# Nanobody design review: polyketide cyclase from Eubacteriales

Target, the polyketide cyclase: MESMQKEIAKAFLQGVVTDKVREVYDLYTLPDFKHHNGFFSGDRESLLQGMIQSNEMFPNKKLTIKLAVAESPYVTVFSHVQITEGKEAAVVHIYRFKGEKIAEMWDISQEVSKDSPNKNGVF

Starting nanobody, numbered sequentially along the chain: EVQLVESGGRLVRTGGSLRLSCAASGRTSSSGDFGWFRQAPGKEREVVAAIFSRDGNTWHADFVKGRFTISRDNAKNTVYLQMNSLKPEDTAVYYCAAGRIFAHYVFFDYWGQGTQVTVSS

This is the structural model for those sequences.
Amino acid sequence: MESMQKEIAKAFLQGVVTDKVREVYDLYTLPDFKHHNGFFSGDRESLLQGMIQSNEMFPNKKLTIKLAVAESPYVTVFSHVQITEGKEAAVVHIYRFKGEKIAEMWDISQEVSKDSPNKNGVF
Amino acid sequence: EVQLVESGGRLVRTGGSLRLSCAASGRTSSSGDFGWFRQAPGKEREVVAAIFSRDGNTWHADFVKGRFTISRDNAKNTVYLQMNSLKPEDTAVYYCAAGRIFAHYVFFDYWGQGTQVTVSS
């Protein structure tokens, strides 16, 4: 169960940064999926529209998964997103599953700065 | 609250040039990012260009690359869209918007009233 949930979270995350975003949303999320992104109203449609618009604006962005850990029903994924040259973020997504479907999501991000004093970097 | 007022839209000939302005006033939640959108009759609103507040980097849609340029004058708190080599298909109402551009989603919650651009043959 945890291994399958982890692979689903990774596939979902890779899909939402592409033109397949509606498809992976429909495939992997429950009808009552909710999220806790503070810039949106918490329903499926508002965040989905924000992601669709982002994919139209930045069709070449890359999402690289740095690690994923699971303790059922939760999966946490740490990823690197490059939207354009010089515009990058570290993002943590937490997913709560019901079986093989995503029921709930949290996300937290930090922009990557070239001026950071941290020699270890963000990753 | 943020107030956005567009100006500069008018009738112009094919091949002509036009500069749109967007005066921003009031408080933004974090010196937000800006975008220009357009909507032609019977079509959905589409993004034309964006500018990031943190570093001033810009993005332009492929259908306007080489022809349109977004810019910002921080002293005047005004965002511009320089439009060159205009075509009839650029005819639309142009909207300025303010919000945030994140790594994997965008959010624009403040919109101007729009300014009409009409390109004649």

All structures and outcomes here are computed predictions, untested by experiment.

## CDR3 and its neighbors

Step 1 made the binder edits F102G, V106G and F107E. F102 had touched target F39, F107 had touched target F39 and F40, and V106 had lain against target Q53, S54 and M57, with a backbone hydrogen bond to G50. Against the reference (the best design so far, here the starting nanobody), predicted binding was far worse. The variant could not be placed reliably, plausibly because so much nonpolar surface was removed at once.

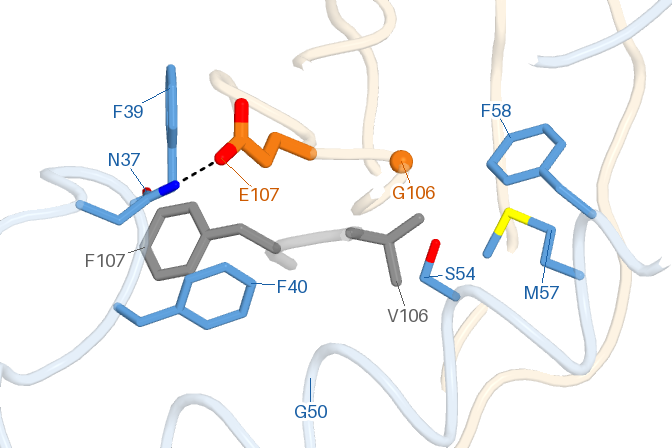
V106G and F107E near target F39, F40, S54 and M57, with old side chains gray, new ones orange and target residues blue. Each close-up shows one of several predicted models, with close polar atoms joined by dashes; the text goes by what most predictions agree on, which may be fewer bonds.

Step 2 paired F102L with Y105P. Binder F102 had met target F39, while Y105 had hydrogen-bonded to target N37 and nestled against F40, L47, G50 and M51. The variant was predicted to bind far less tightly than the reference. No dependable complex emerged. Proline removes the ring and constrains the backbone, which may have distorted the loop, though neither edit was tested alone.

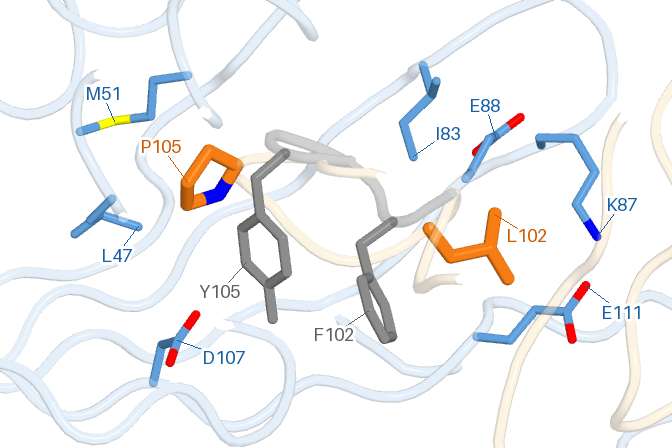
Y105P and F102L, shown with target L47, M51, I83 and D107.

Step 3 combined W59E, F107L and F108S. Binder W59, in CDR2, had covered target M57 and F58 and hydrogen-bonded to the M57 backbone; F107 had met target F39 and F40, and F108 had grazed target Q53. The result was a much looser binder in the model. Its placement was uncertain, and the loss of aromatic surface in both loops was a possible cause.

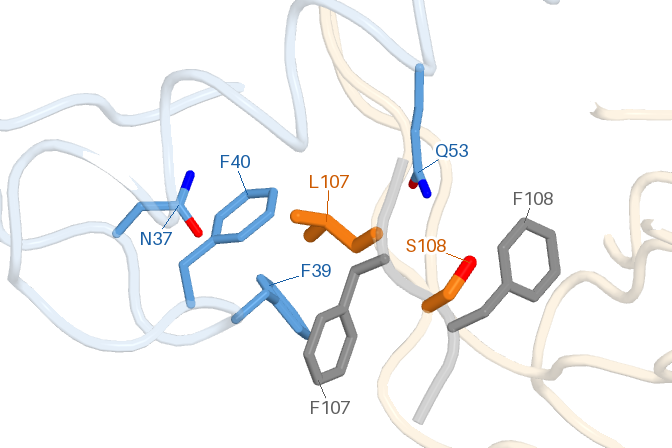
F107L and F108S beside target F39, F40 and Q53.

Step 4 made Y105R alone, replacing the tyrosine held among target N37, F40, L47, G50 and M51. In predicted binding, the advantage went to the reference. The arginine kept most of that packing, hydrogen-bonded to target H35 and formed a salt bridge with target D107. Nearby contacts shifted, with binder A103 leaving target V81. The new polar bonds probably did not repay the cost of putting a charge in largely nonpolar surroundings.

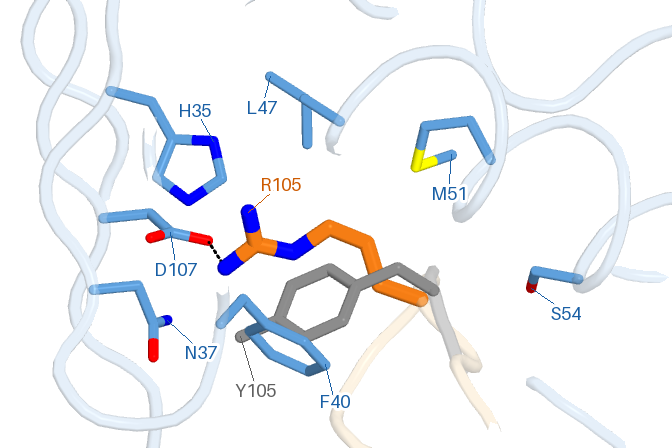
Y105R among target H35, N37, F40, L47, M51 and D107.

Step 5 brought together N57G, V106Y and F107W. Binder N57 had only brushed target E85, V106 had rested on the target helix from G50 to M57, and F107 had met target F39 and F40. This variant was expected to bind much more weakly than the reference. It had no trustworthy binding geometry; enlarging adjacent side chains may have crowded the interface.

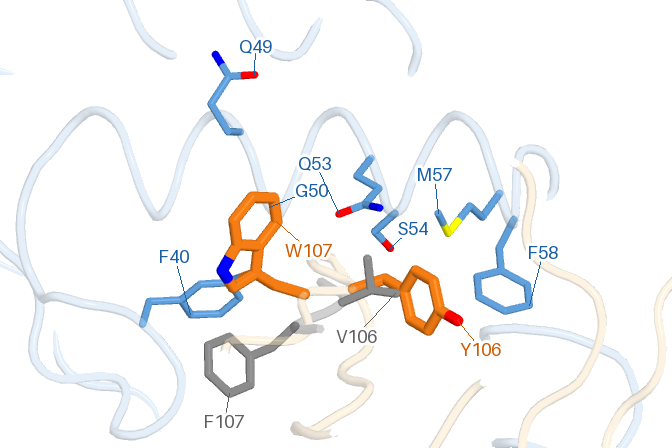
V106Y and F107W with target F40, Q53, S54 and M57.

## Target F39, F40 and the helix around S54

Step 6 introduced F107K, where the phenylalanine had contacted target F39 and F40. The result was a tighter predicted binder, and it became the reference. The lysine retained contact with target F40 only, so the contacts did not explain the gain. One possibility is that its hydrocarbon stem could lie against the ring while its charged tip stayed in water.

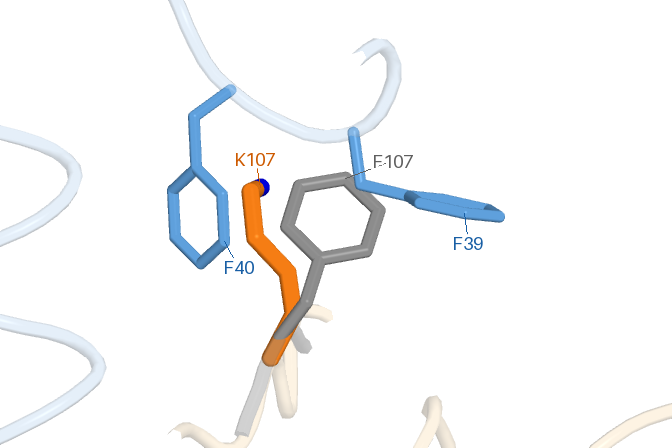
F107K next to target F39 and F40.

Step 7 made V106A, trimming the side chain that had touched target Q53, S54 and M57. The modelled binding comparison favored the reference. Alanine preserved the backbone hydrogen bond to target G50 and the contact with S54, but no longer reached Q53 or M57; binder H104 also lost target V91. Valine's branches likely supplied useful packing along the helix.

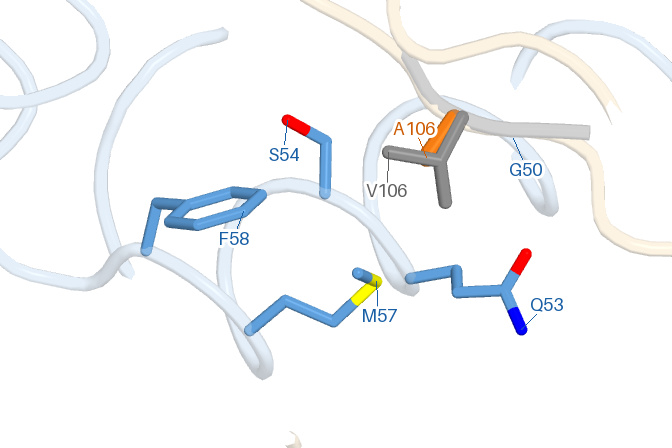
V106A against target G50, Q53, S54 and M57.

## CDR2 near target K87, together with CDR3

Step 8 combined F52Y, D55L and F102P. Binder F52 had leaned on target K87, D55 had formed a salt bridge with that lysine while lying near the like-charged target E111, and F102 had touched target F39. Computed binding was far weaker than the reference's. The model offered no reliable arrangement. Losing the salt bridge or stiffening CDR3 with proline could each have contributed.

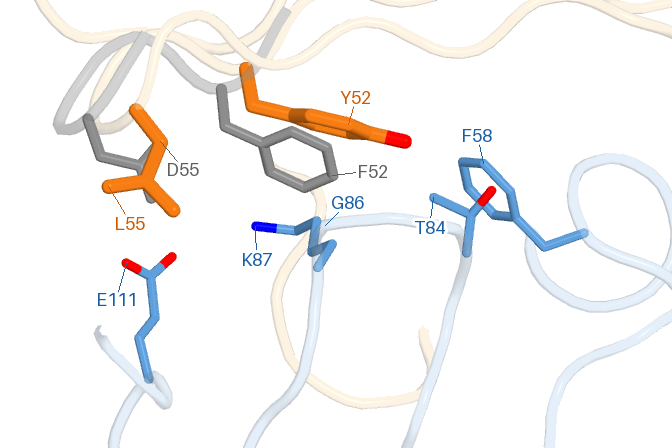
F52Y and D55L near target F58, K87 and E111.

Step 9 made F52N, T58I and the reversion K107F. Binder F52 had contacted target K87, T58 had no lasting partner, and K107 had contacted target F40. The resulting binder was predicted to be looser than the reference. N52 scarcely reached target K87, I58 stayed unengaged, and F107 regained target F39. Binder H104 lost target L63, and binder F108 lost target M57. Given step 6, the reversion probably accounted for some of the decline.

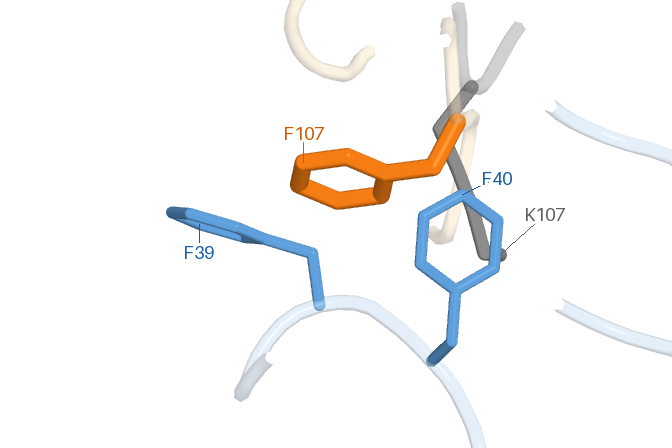
K107F beside target F39 and F40.

## CDR3 between the target's helices and strands

Step 10 joined Y105H, K107F and F108S. In the reference, binder Y105 had hydrogen-bonded to target N37 and D107 in addition to its packing, K107 had met target F40, and F108 had met target M57. The predicted advantage lay heavily with the reference. The variant's position on the target was unresolved. Histidine, shorter and more polar, may have filled the tyrosine's site poorly, but its effect could not be separated from the others.

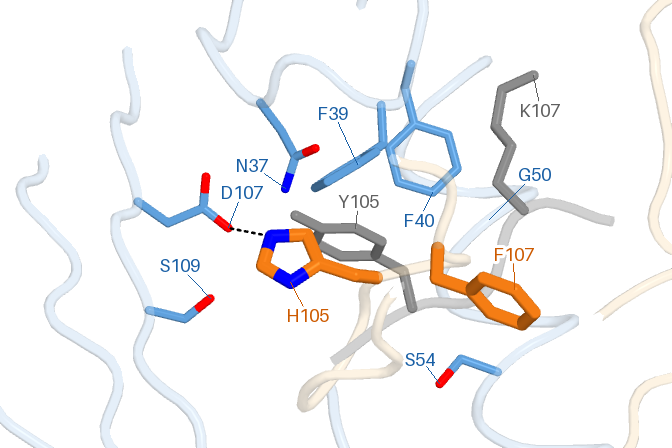
Y105H and K107F with target N37, F39, F40 and D107.

Step 11 paired A103Y with V106Q. Binder A103 had touched only target V81, and V106 had sat against target Q53, S54 and M57. The variant was modelled as binding less tightly than the reference. Y103 kept target V81 and added I83, K87, E88, A89 and E111, while Q106 preserved the valine's contacts. The broader footprint therefore did not explain the outcome; strain from the ring or partial burial of the polar amide might have.

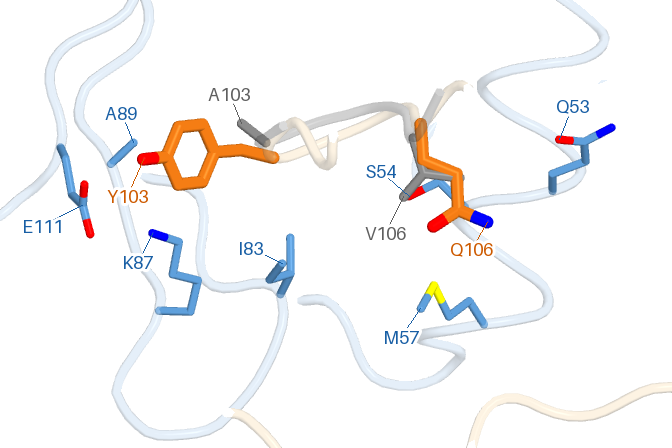
A103Y and V106Q among target Q53, M57, I83, K87, A89 and E111.

Step 12 made K107W, replacing the lysine that lay against target F40. This gave a looser binder than the reference in the prediction. Tryptophan touched target F40 and also reached S46. Like phenylalanine, it contacted more of the target than lysine yet fared worse, suggesting that a flexible, charged side chain suited this position better than an aromatic one.

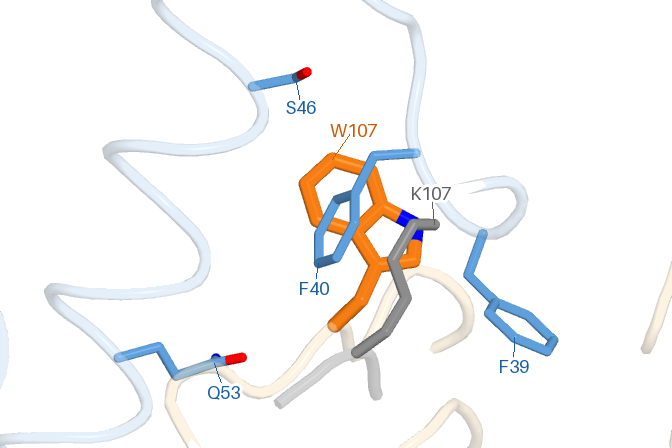
K107W near target F39, F40 and S46.

Step 13 tested V106Y by itself, at the valine facing target Q53, S54 and M57. Predicted binding favored the reference by a wide margin. No credible bound structure was obtained. With the binder backbone hydrogen-bonded to target G50 here, there was probably too little room for a ring, which could also account for step 5.

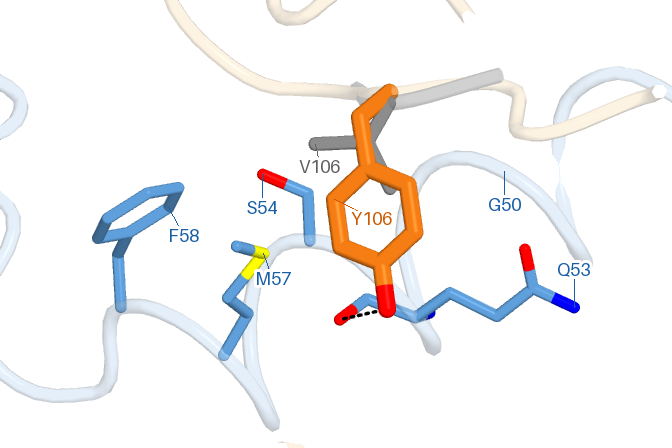
V106Y facing target G50, Q53, S54 and M57.

Step 14 combined V106D with K107F, replacing the same helix-facing valine and the lysine beside target F40. The variant was expected to bind far less tightly than the reference. D106 still touched target S54 and M57 but lost Q53 and the backbone bond to G50, while F107 met target F39 instead of F40. New contacts elsewhere, including a salt bridge from binder D33 to target K87, did not compensate. A carboxylate was likely costly in the valine's place, although the reversion may have shared the blame.

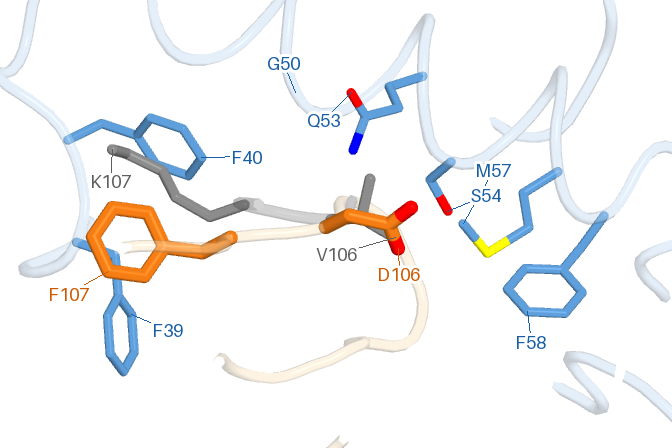
V106D and K107F with target F39, F40, G50, S54 and M57.

Step 15 made H104I and D109N. Binder H104 had sat among target L13, L63, V91 and H93, while D109 had made no persistent contact. The result was a tighter binder by prediction and became the reference, with K107 retained. I104 contacted target V17, V81 and H93, and N109 skimmed target F39. Binder F102 gained target F40, while binder Y105 gave up target N37 and settled against D107. Isoleucine plausibly matched its mostly aliphatic surroundings better than histidine, but removing the charge at binder position 109 may also have helped.

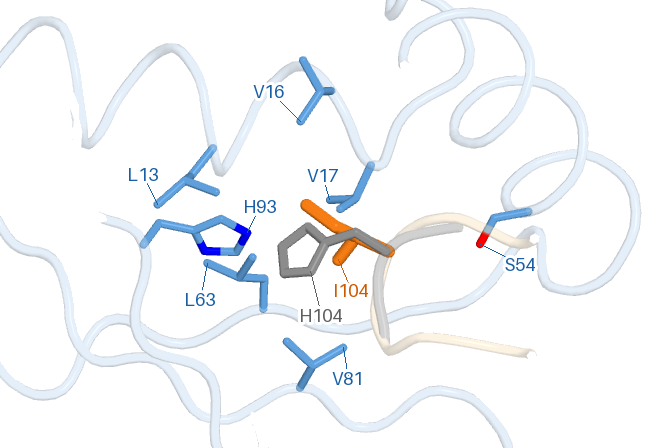
H104I among target L13, V17, L63, V81 and H93.

## CDR1 and CDR2

Step 16 combined G32Y, R54S and N57S. Binder G32, in CDR1, had lacked a stable contact, R54 had formed a salt bridge with target E111, and N57 had lightly touched target G86 and K87. In predicted binding, a large advantage went to the variant, which became the reference. Binder Y32 rested on target F39, binder S54 hydrogen-bonded to target K87 and E111, and binder S57 only grazed K87. Added aromatic packing and hydrogen bonds from a compact side chain may have outweighed the lost salt bridge, though no edit was isolated.

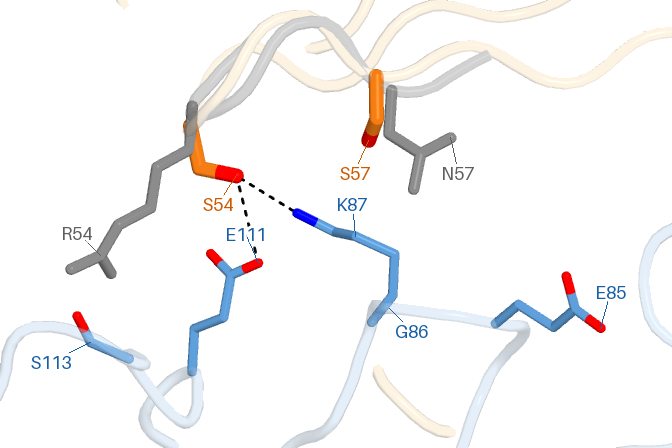
R54S and N57S near target G86, K87 and E111.

## The whole interface

The best design came from step 16 and carried G32Y, R54S, N57S, H104I, F107K and D109N. It was predicted to bind far better than the starting nanobody, and its interface was modelled with confidence.

Final sequence: EVQLVESGGRLVRTGGSLRLSCAASGRTSSSYDFGWFRQAPGKEREVVAAIFSSDGSTWHADFVKGRFTISRDNAKNTVYLQMNSLKPEDTAVYYCAAGRIFAIYVKFNYWGQGTQVTVSS

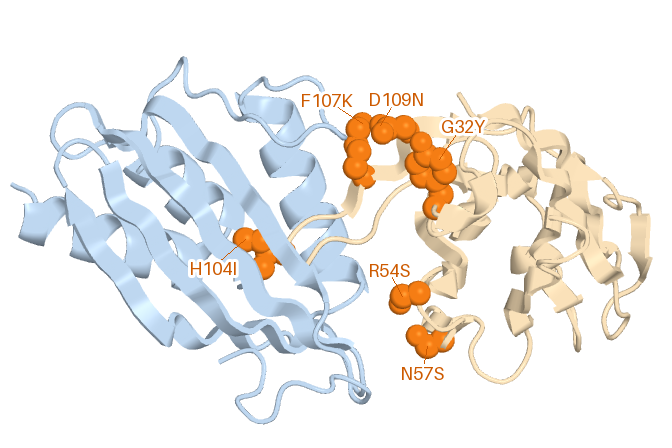
The whole final complex, with the target pale blue, the binder pale orange and side chains that differ from the start as orange spheres.

The predictions favored an interface centered on binder positions 104 to 106. That meant an aliphatic residue at 104 against target V17, V81 and H93; tyrosine at 105, packed among target F40, L47 and M51 and hydrogen-bonded to H93 and D107; and a compact, branched valine at 106, its backbone bonded to target G50. At binder position 107, lysine was preferred to phenylalanine or tryptophan, the only gain traced to a single edit.

Around this center, the favored design set binder Y32 and F102 against target F39, a small A103 against target V81, and W59 over target M57 and F58. Short polar binder residues met the charged patch: S54 bonded to target K87 and E111, and D55 paired with K87. Support for these choices, as for I104, came only from grouped edits.

The predictions disfavored arginine at binder position 105, alanine and especially tyrosine at 106, and combinations that put an acid at 106, introduced proline into CDR3 or stripped several aromatic residues. Extra contacts or a new salt bridge did not by themselves signal tighter predicted binding.